The starting design is a 75-residue minibinder aimed at a calcineurin-like phosphoesterase domain-containing protein from Sphingobacteriaceae.

Target sequence: MKRRDLIKSLGVTAGTIALSSVAQASVAAPIKKALKIAHITDVHIRPEHNAVARFKKCLEMIKKDKVDLILNGGDSIYAADYDNITKDRVEQQWACWNESVQVVKGIPMHHVLGNHDMWWQGKDDELGGKAGVLKMLQMEHNYYSFDNNGWHFIMLDSNHPTNPGMLDDEQWNWFVQDVQKNSQDKPTLIMSHYPLLSCTGIVDNKPDFRGPFKVSGSYNHLDIMKFIDVFNKNKNIKLCLSGHIHLLDKVWYNDVAYLCNGATSGFWWEPGDDGKSAYKQTVPGYSLLNLYEDGSFEHEYIKYEAV

Starting design: KKPPFDSEEEKLGAEFRFAQQIEEMKFSGRSSDEEMRAVAESFKRNLEERGSLDEESIELAQRLLEEAGVEFKVN

The predicted pose of the binder on its target:
Amino acid sequence: MKRRDLIKSLGVTAGTIALSSVAQASVAAPIKKALKIAHITDVHIRPEHNAVARFKKCLEMIKKDKVDLILNGGDSIYAADYDNITKDRVEQQWACWNESVQVVKGIPMHHVLGNHDMWWQGKDDELGGKAGVLKMLQMEHNYYSFDNNGWHFIMLDSNHPTNPGMLDDEQWNWFVQDVQKNSQDKPTLIMSHYPLLSCTGIVDNKPDFRGPFKVSGSYNHLDIMKFIDVFNKNKNIKLCLSGHIHLLDKVWYNDVAYLCNGATSGFWWEPGDDGKSAYKQTVPGYSLLNLYEDGSFEHEYIKYEAV
Amino acid sequence: KKPPFDSEEEKLGAEFRFAQQIEEMKFSGRSSDEEMRAVAESFKRNLEERGSLDEESIELAQRLLEEAGVEFKVN
Repeated sequence: MKRRDLIKSLGVTAGTIALSSVAQASVAAPIKKALKIAHITDVHIRPEHNAVARFKKCLEMIKKDKVDLILNGGDSIYAADYDNITKDRVEQQWACWNESVQVVKGIPMHHVLGNHDMWWQGKDDELGGKAGVLKMLQMEHNYYSFDNNGWHFIMLDSNHPTNPGMLDDEQWNWFVQDVQKNSQDKPTLIMSHYPLLSCTGIVDNKPDFRGPFKVSGSYNHLDIMKFIDVFNKNKNIKLCLSGHIHLLDKVWYNDVAYLCNGATSGFWWEPGDDGKSAYKQTVPGYSLLNLYEDGSFEHEYIKYEAV
Repeated sequence: KKPPFDSEEEKLGAEFRFAQQIEEMKFSGRSSDEEMRAVAESFKRNLEERGSLDEESIELAQRLLEEAGVEFKVN
């Protein structure tokens, strides 16, 4: 038998079986949908650039999608964490948020804290620090979990006081306990502001040929290896949602999906894209997620605004 | 006029937030050199008003602006 005939035989049989196996995900009976979710993130709402009216249009589209739940990935307001920010400016931003979200009154919303939400210069004020954000978003805690329609949801606080994208020991211990006690038999979704894993920092890198690739520590969670260890032992954890980078990617790593979603504000509601980033494919948008009872899901990024 | 930092951790947090702001301004590509310098001056003033400005903090500001392609003169 000639080498060519063997390759033809193996190629046809292996290719047909492999393609048939991969392509036939829908052979079985239809899987029941558990939830339809809108994921918004990095809204950075502000009084400028007609942002409130533009965000309301996004929220009207979400309402028309008839979602069961809205997950808000943080950086809800423009920014409260700059050294020169005033209380009046913090109040204006939250007023913009409160006005805008009336459009989706009656749809449950869950939140995580973004790094720009905390007013650190006013830490002793009622609007200061994490406590101020919890007040304005009506949250009982900066991290928590809940169940909905057979799925478990974990809302993480990425905002370690001294390290970008990291859980402190108290939250880490809570997270491990929550996974073991509350999520074991349920498909699980995790939301954090910082991506647990994202490739966007690598592609925006210009290394010297002789030097290493350097990815900024502010792009991703610093503690990703601890999460990977937990995920390897808990295969019911299906996907992680994040924002922060204002770029869109999907990473599939060891049976977990990591969806870094684009910013609802685009580039902080600013006009136009000046063309400086190779990754400017993301326009203002939100994600729709269909979650299924078997732990599968479908994801689509919806662009709600043309430039 | 500002109270001192309550801890070294609080000072490190302020330094981290400054570094993150500069990186975001660089990433956006929409900030002028003058705007980045103003952020660095505000950072220095915040630390100075809290009695915590030191050579390491000034060197941090200079390094971050240099990495962003922005000249930042000390003094």

All structures and effects on binding described here are computed predictions, with no laboratory measurement behind them.

The binder lays its first helix across a site made mostly of target loops. Along this helix, F16 rests on target P164, R17 on target W120 and Q21 on target Y82, while Q20, E23 and E24 make hydrogen bonds. The second helix adds contacts through N46 and R50. Each round alters the working design, the best binder so far, and is judged against it.

What would you expect F27->R, in the first helix, to do to binding, if anything?

Strengthen it, the prediction says. Phenylalanine merely leans on the acidic target D204. Arginine forms a salt bridge with it, and also touches and hydrogen-bonds to target Y279 and I245, the latter through its backbone. A positive hydrogen-bond donor seems to suit this spot, and R27 enters the working design.

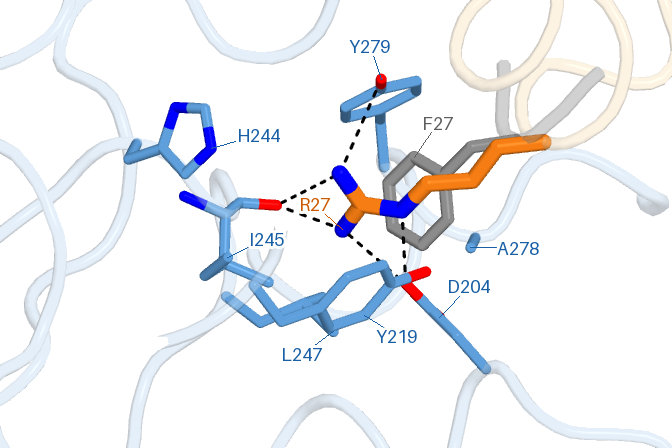
F27->R, with the old side chain in gray, the new one in orange and target residues, including D204, I245 and Y279, in blue. Each close-up shows one of several predicted models, with close polar atoms joined by dashes; only those that persist from model to model count as bonds in the text.

How is binding affected by Q20->W, in the same helix?

Very negatively, as modelled. Glutamine's hydrogen bonds to target N115 and Y194 give way to ring contacts with target S218 and H244, and binder E23 loses its bonds to target S216 and S218. The bulky ring probably disrupts a polar network, so Q20 stays.

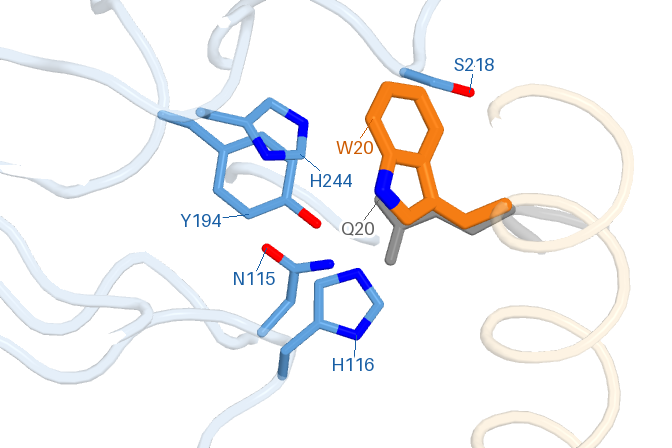
Q20->W among target N115, Y194, S218 and H244.

Is F16->E, one turn earlier, harmful or helpful?

Very harmful, by prediction, and it is dropped. Phenylalanine lies against target P164 and S218, whereas glutamate reaches only P164. A charged group is likely a poor replacement for an aromatic face against proline.

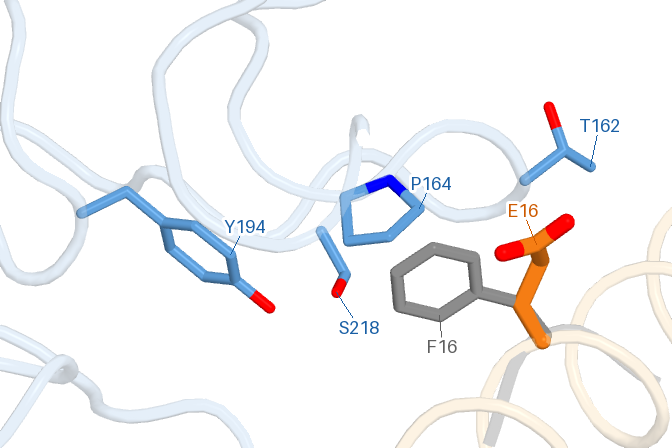
F16->E beside target P164 and S218.

What's the verdict on R27->K?

Unfavourable, with weaker binding expected. Lysine keeps the salt bridge to target D204 but loses the contacts with target I245 and Y279. Charge alone appears insufficient without arginine's broad tip, which can donate several hydrogen bonds across the site. R27 remains.

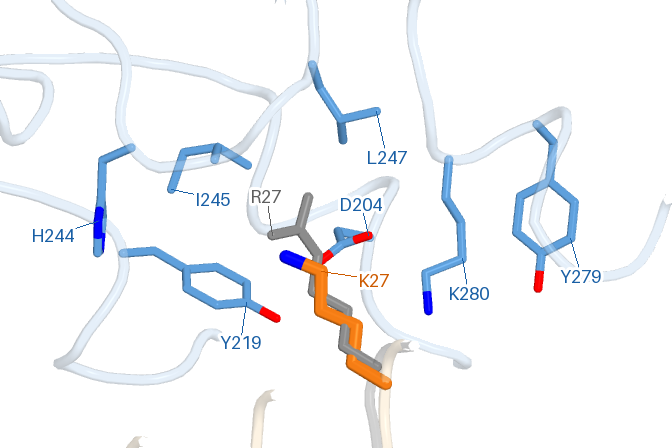
R27->K near target D204, I245 and Y279.

Suppose K2->L were present in the binder's opening loop. Would this make a poorer or a better binder?

A better one, in the model. Lysine only grazes target D83 and Q121, while leucine settles against Q121, perhaps because a nonpolar side chain is easier to bury. Binder N46 gains a hydrogen bond to target D83, though binder R50 loses its bond to Q121. L2 is carried forward.

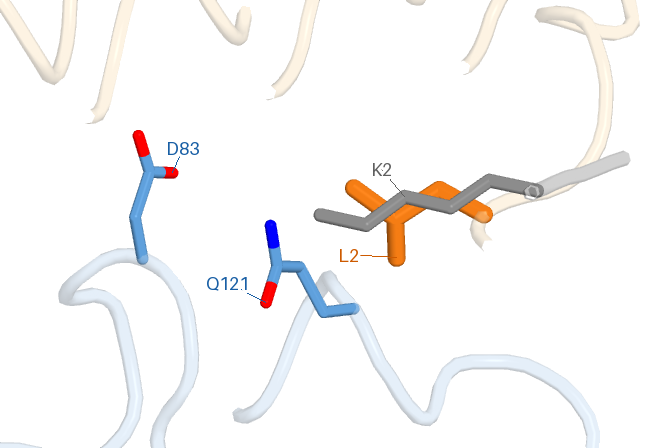
K2->L with target D83 and Q121.

What, if anything, should R50->H in the second helix do to the strength of binding?

It is predicted to weaken it, so R50 is kept. Arginine by now just brushes target Q121, and histidine has no lasting contact. The cost may be indirect, since the hydrogen bonds from binder S42 to target N84 and from binder N46 to target D83 disappear, although some contacts form along the first helix.

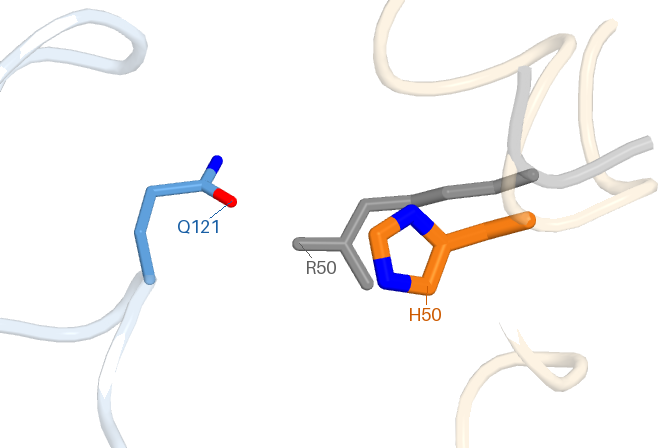
R50->H with target Q121.

How does binding respond to R17->F, in the first helix?

Very badly, according to the computation. Arginine lies against target W120, an arrangement that can favour a positive charge over an aromatic ring. With phenylalanine the binder cannot be placed reliably, so there are no new contacts to interpret. R17 stays.

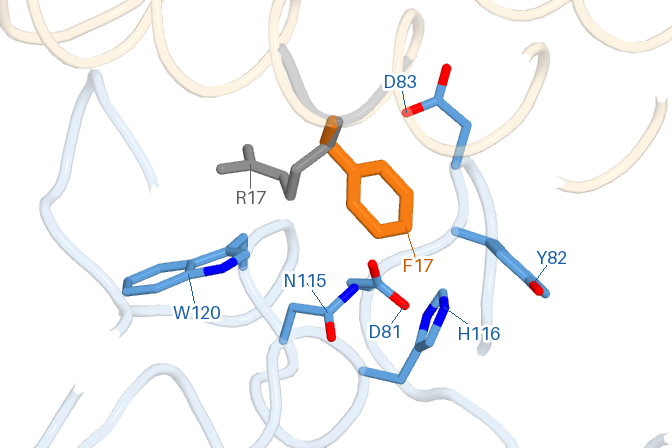
R17->F laid onto the earlier design's pose, near target D81, Y82 and W120.

Does S42->N, in the second helix, help or harm?

Neither, apparently, as predicted binding is about level. Both serine and asparagine hydrogen-bond to target N84, which may explain the tie, although binder L2 loses its contact with target Q121. The working design keeps S42.

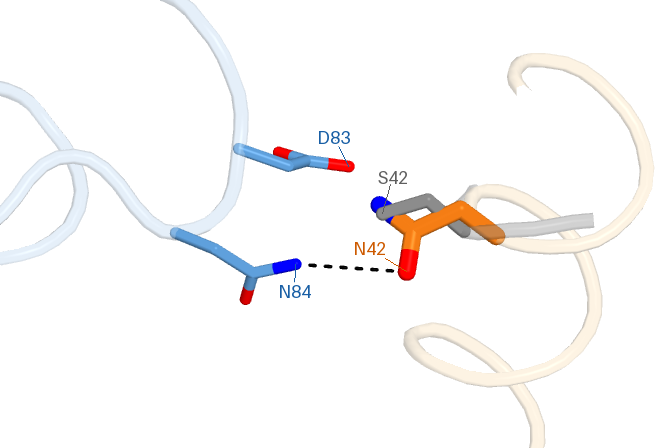
S42->N beside target D83 and N84.

What's the verdict on F16->Y, back in the first helix?

Neutral, with modelled binding much the same. Either ring rests on target P164, which, together with the glutamate result, suggests that the ring is what matters. F16 is retained.

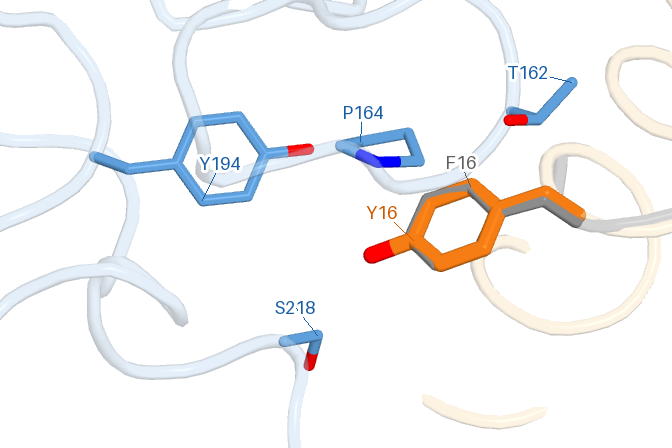
F16->Y near target T162, P164 and S218.

Suppose the first helix carried E23->S. Would the binder be poorer or better?

Poorer, the model predicts. Glutamate hydrogen-bonds to target S216 and S218, while serine, presumably too short to reach, holds no stable contact. E23 stays.

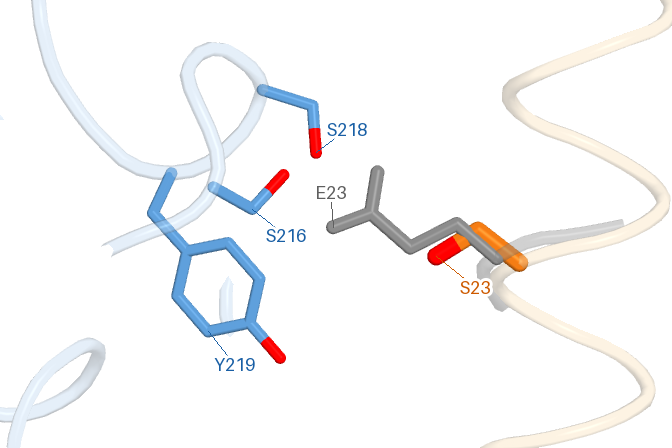
E23->S with target S216, S218 and Y219.

What would you expect from Q21->R in the first helix together with S42->Q and K44->I in the second?

Stronger binding is predicted. R21 lies against target Y82 as glutamine did, Q42 rests on target N84 where serine made a hydrogen bond, and position 44 has no regular contact before or after. Arginine may suit the aromatic Y82, but this round cannot assign credit to any one substitution. All three join the working design.

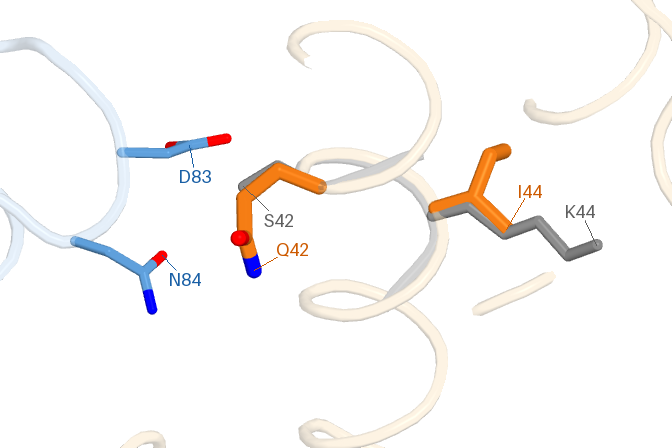
S42->Q and K44->I, shown with target D83 and N84.

How is binding affected by R21->W?

Negatively, in the prediction. Tryptophan still meets target Y82 and adds target D83, but binder Q42 comes off target N84 and binder R27 loses a backbone hydrogen bond to target K280. Giving up a positive charge near the acidic D83 may also count. R21 is kept.

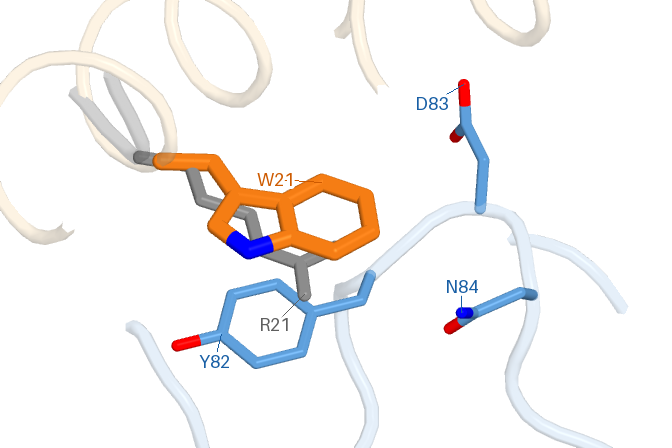
R21->W beside target Y82, D83 and N84.

Is R21->M harmful or helpful?

Very harmful, as computed, so R21 stays again. Methionine touches target Y82 just as arginine does, but the bond from binder R27 to target K280 goes, as does that from binder N46 to target N84. Covering Y82 seems not to be enough, though the contacts do not clearly explain so large a loss.

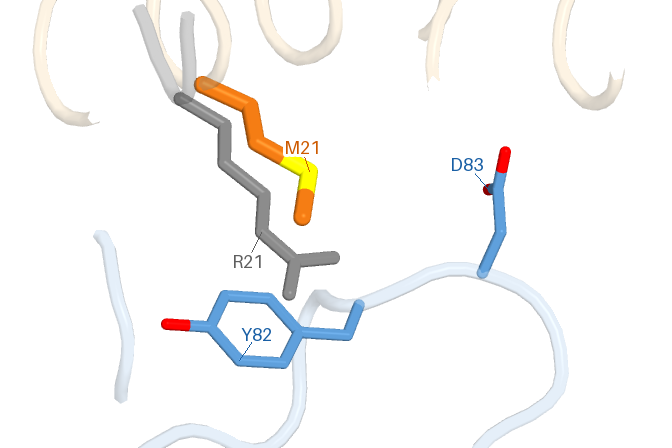
R21->M beside target Y82 and D83.

What's the verdict on S28->N, late in the first helix?

Neutral, with expected binding essentially unchanged. Both small polar side chains sit against target F267 and seem to serve equally well. S28 remains.

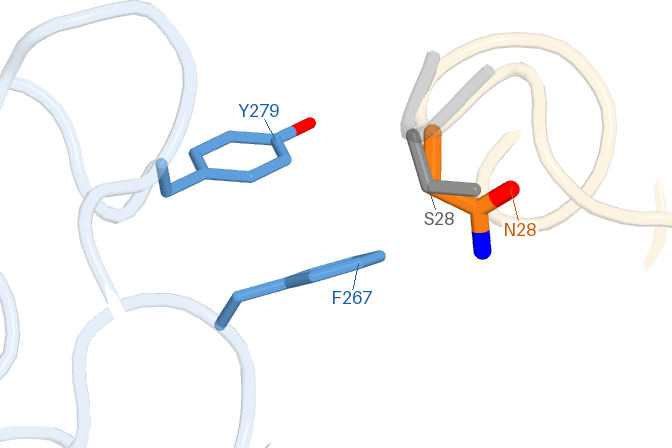
S28->N near target F267 and Y279.

Suppose N46->Q were present in the second helix. Would the result be a poorer or a better binder?

A poorer one, by prediction. Asparagine hydrogen-bonds to both target D83 and N84, but glutamine only to D83. The extra carbon probably moves the amide out of register, and N46 is retained.

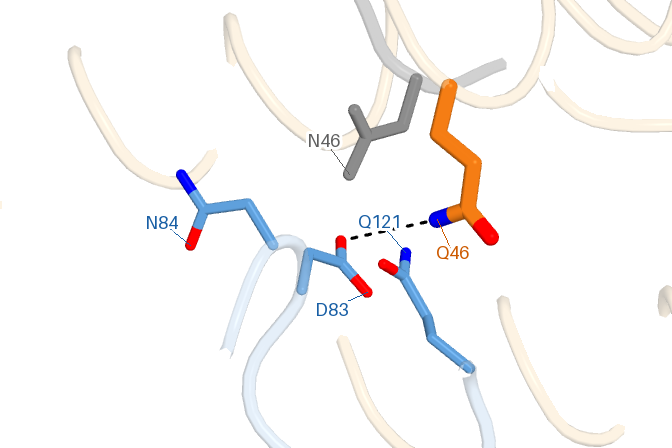
N46->Q with target D83, N84 and Q121.

What would you expect R17->E, in the first helix, to do to binding?

Weaken it greatly, the model says, and it is not adopted. Arginine rests on target W120, while the glutamate variant yields no trustworthy bound arrangement. Repulsion from nearby target D81 is plausible, but neutral phenylalanine also fares badly, so the loss of arginine itself may be the common cause.

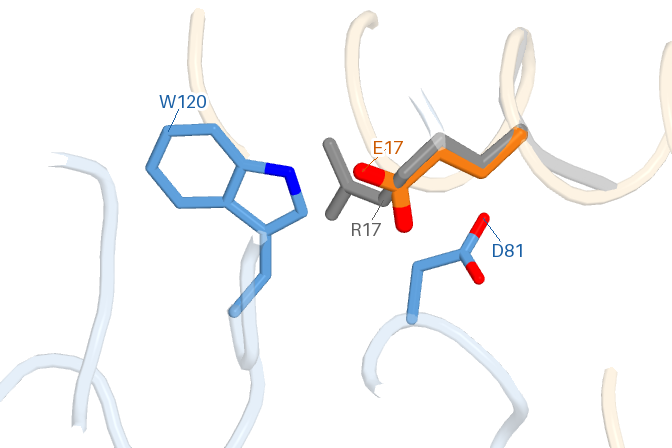
R17->E laid onto the earlier design's pose, with target D81 and W120.

The best design overall carries K2->L, Q21->R, F27->R, S42->Q and K44->I. It ranks far above the start in predicted binding, and its interface is modelled with confidence.

Final design: KLPPFDSEEEKLGAEFRFAQRIEEMKRSGRSSDEEMRAVAEQFIRNLEERGSLDEESIELAQRLLEEAGVEFKVN

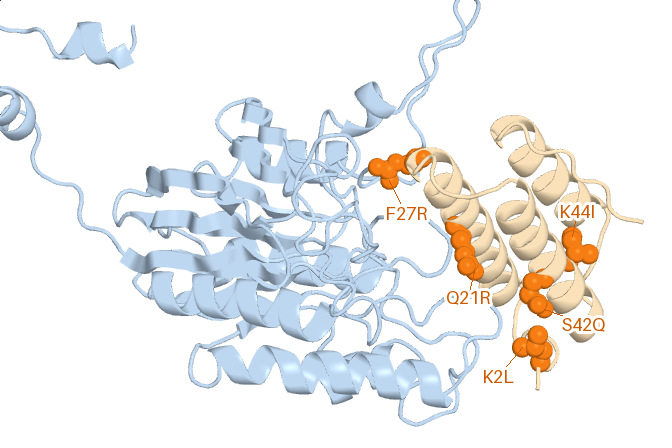
The whole final complex, with the target in pale blue, the binder in pale orange and the side chains that differ from the start as orange spheres.

For this target, the predictions favour a binder whose first helix carries most of the interface. They prefer an aromatic ring at position 16 against target P164, and arginines at 17 against target W120, at 21 against target Y82 and at 27 by target D204 and the I245 backbone. Among these, glutamine at 20 supplies hydrogen bonds to target N115 and Y194, and glutamate at 23 to target S216 and S218. Outside that helix they favour leucine at 2 against target Q121, asparagine at 46 bridging target D83 and N84, and arginine over histidine at 50. Positions 28 and 42 tolerate the modest polar swaps tried.

The predictions argue against glutamate at 16 or 17, a bulky ring at 20, and trading the interface arginines for hydrophobic residues or, at 27, even for lysine. Reach appears to matter too, since shortening the side chain at 23 or lengthening it at 46 costs hydrogen bonds and predicted affinity.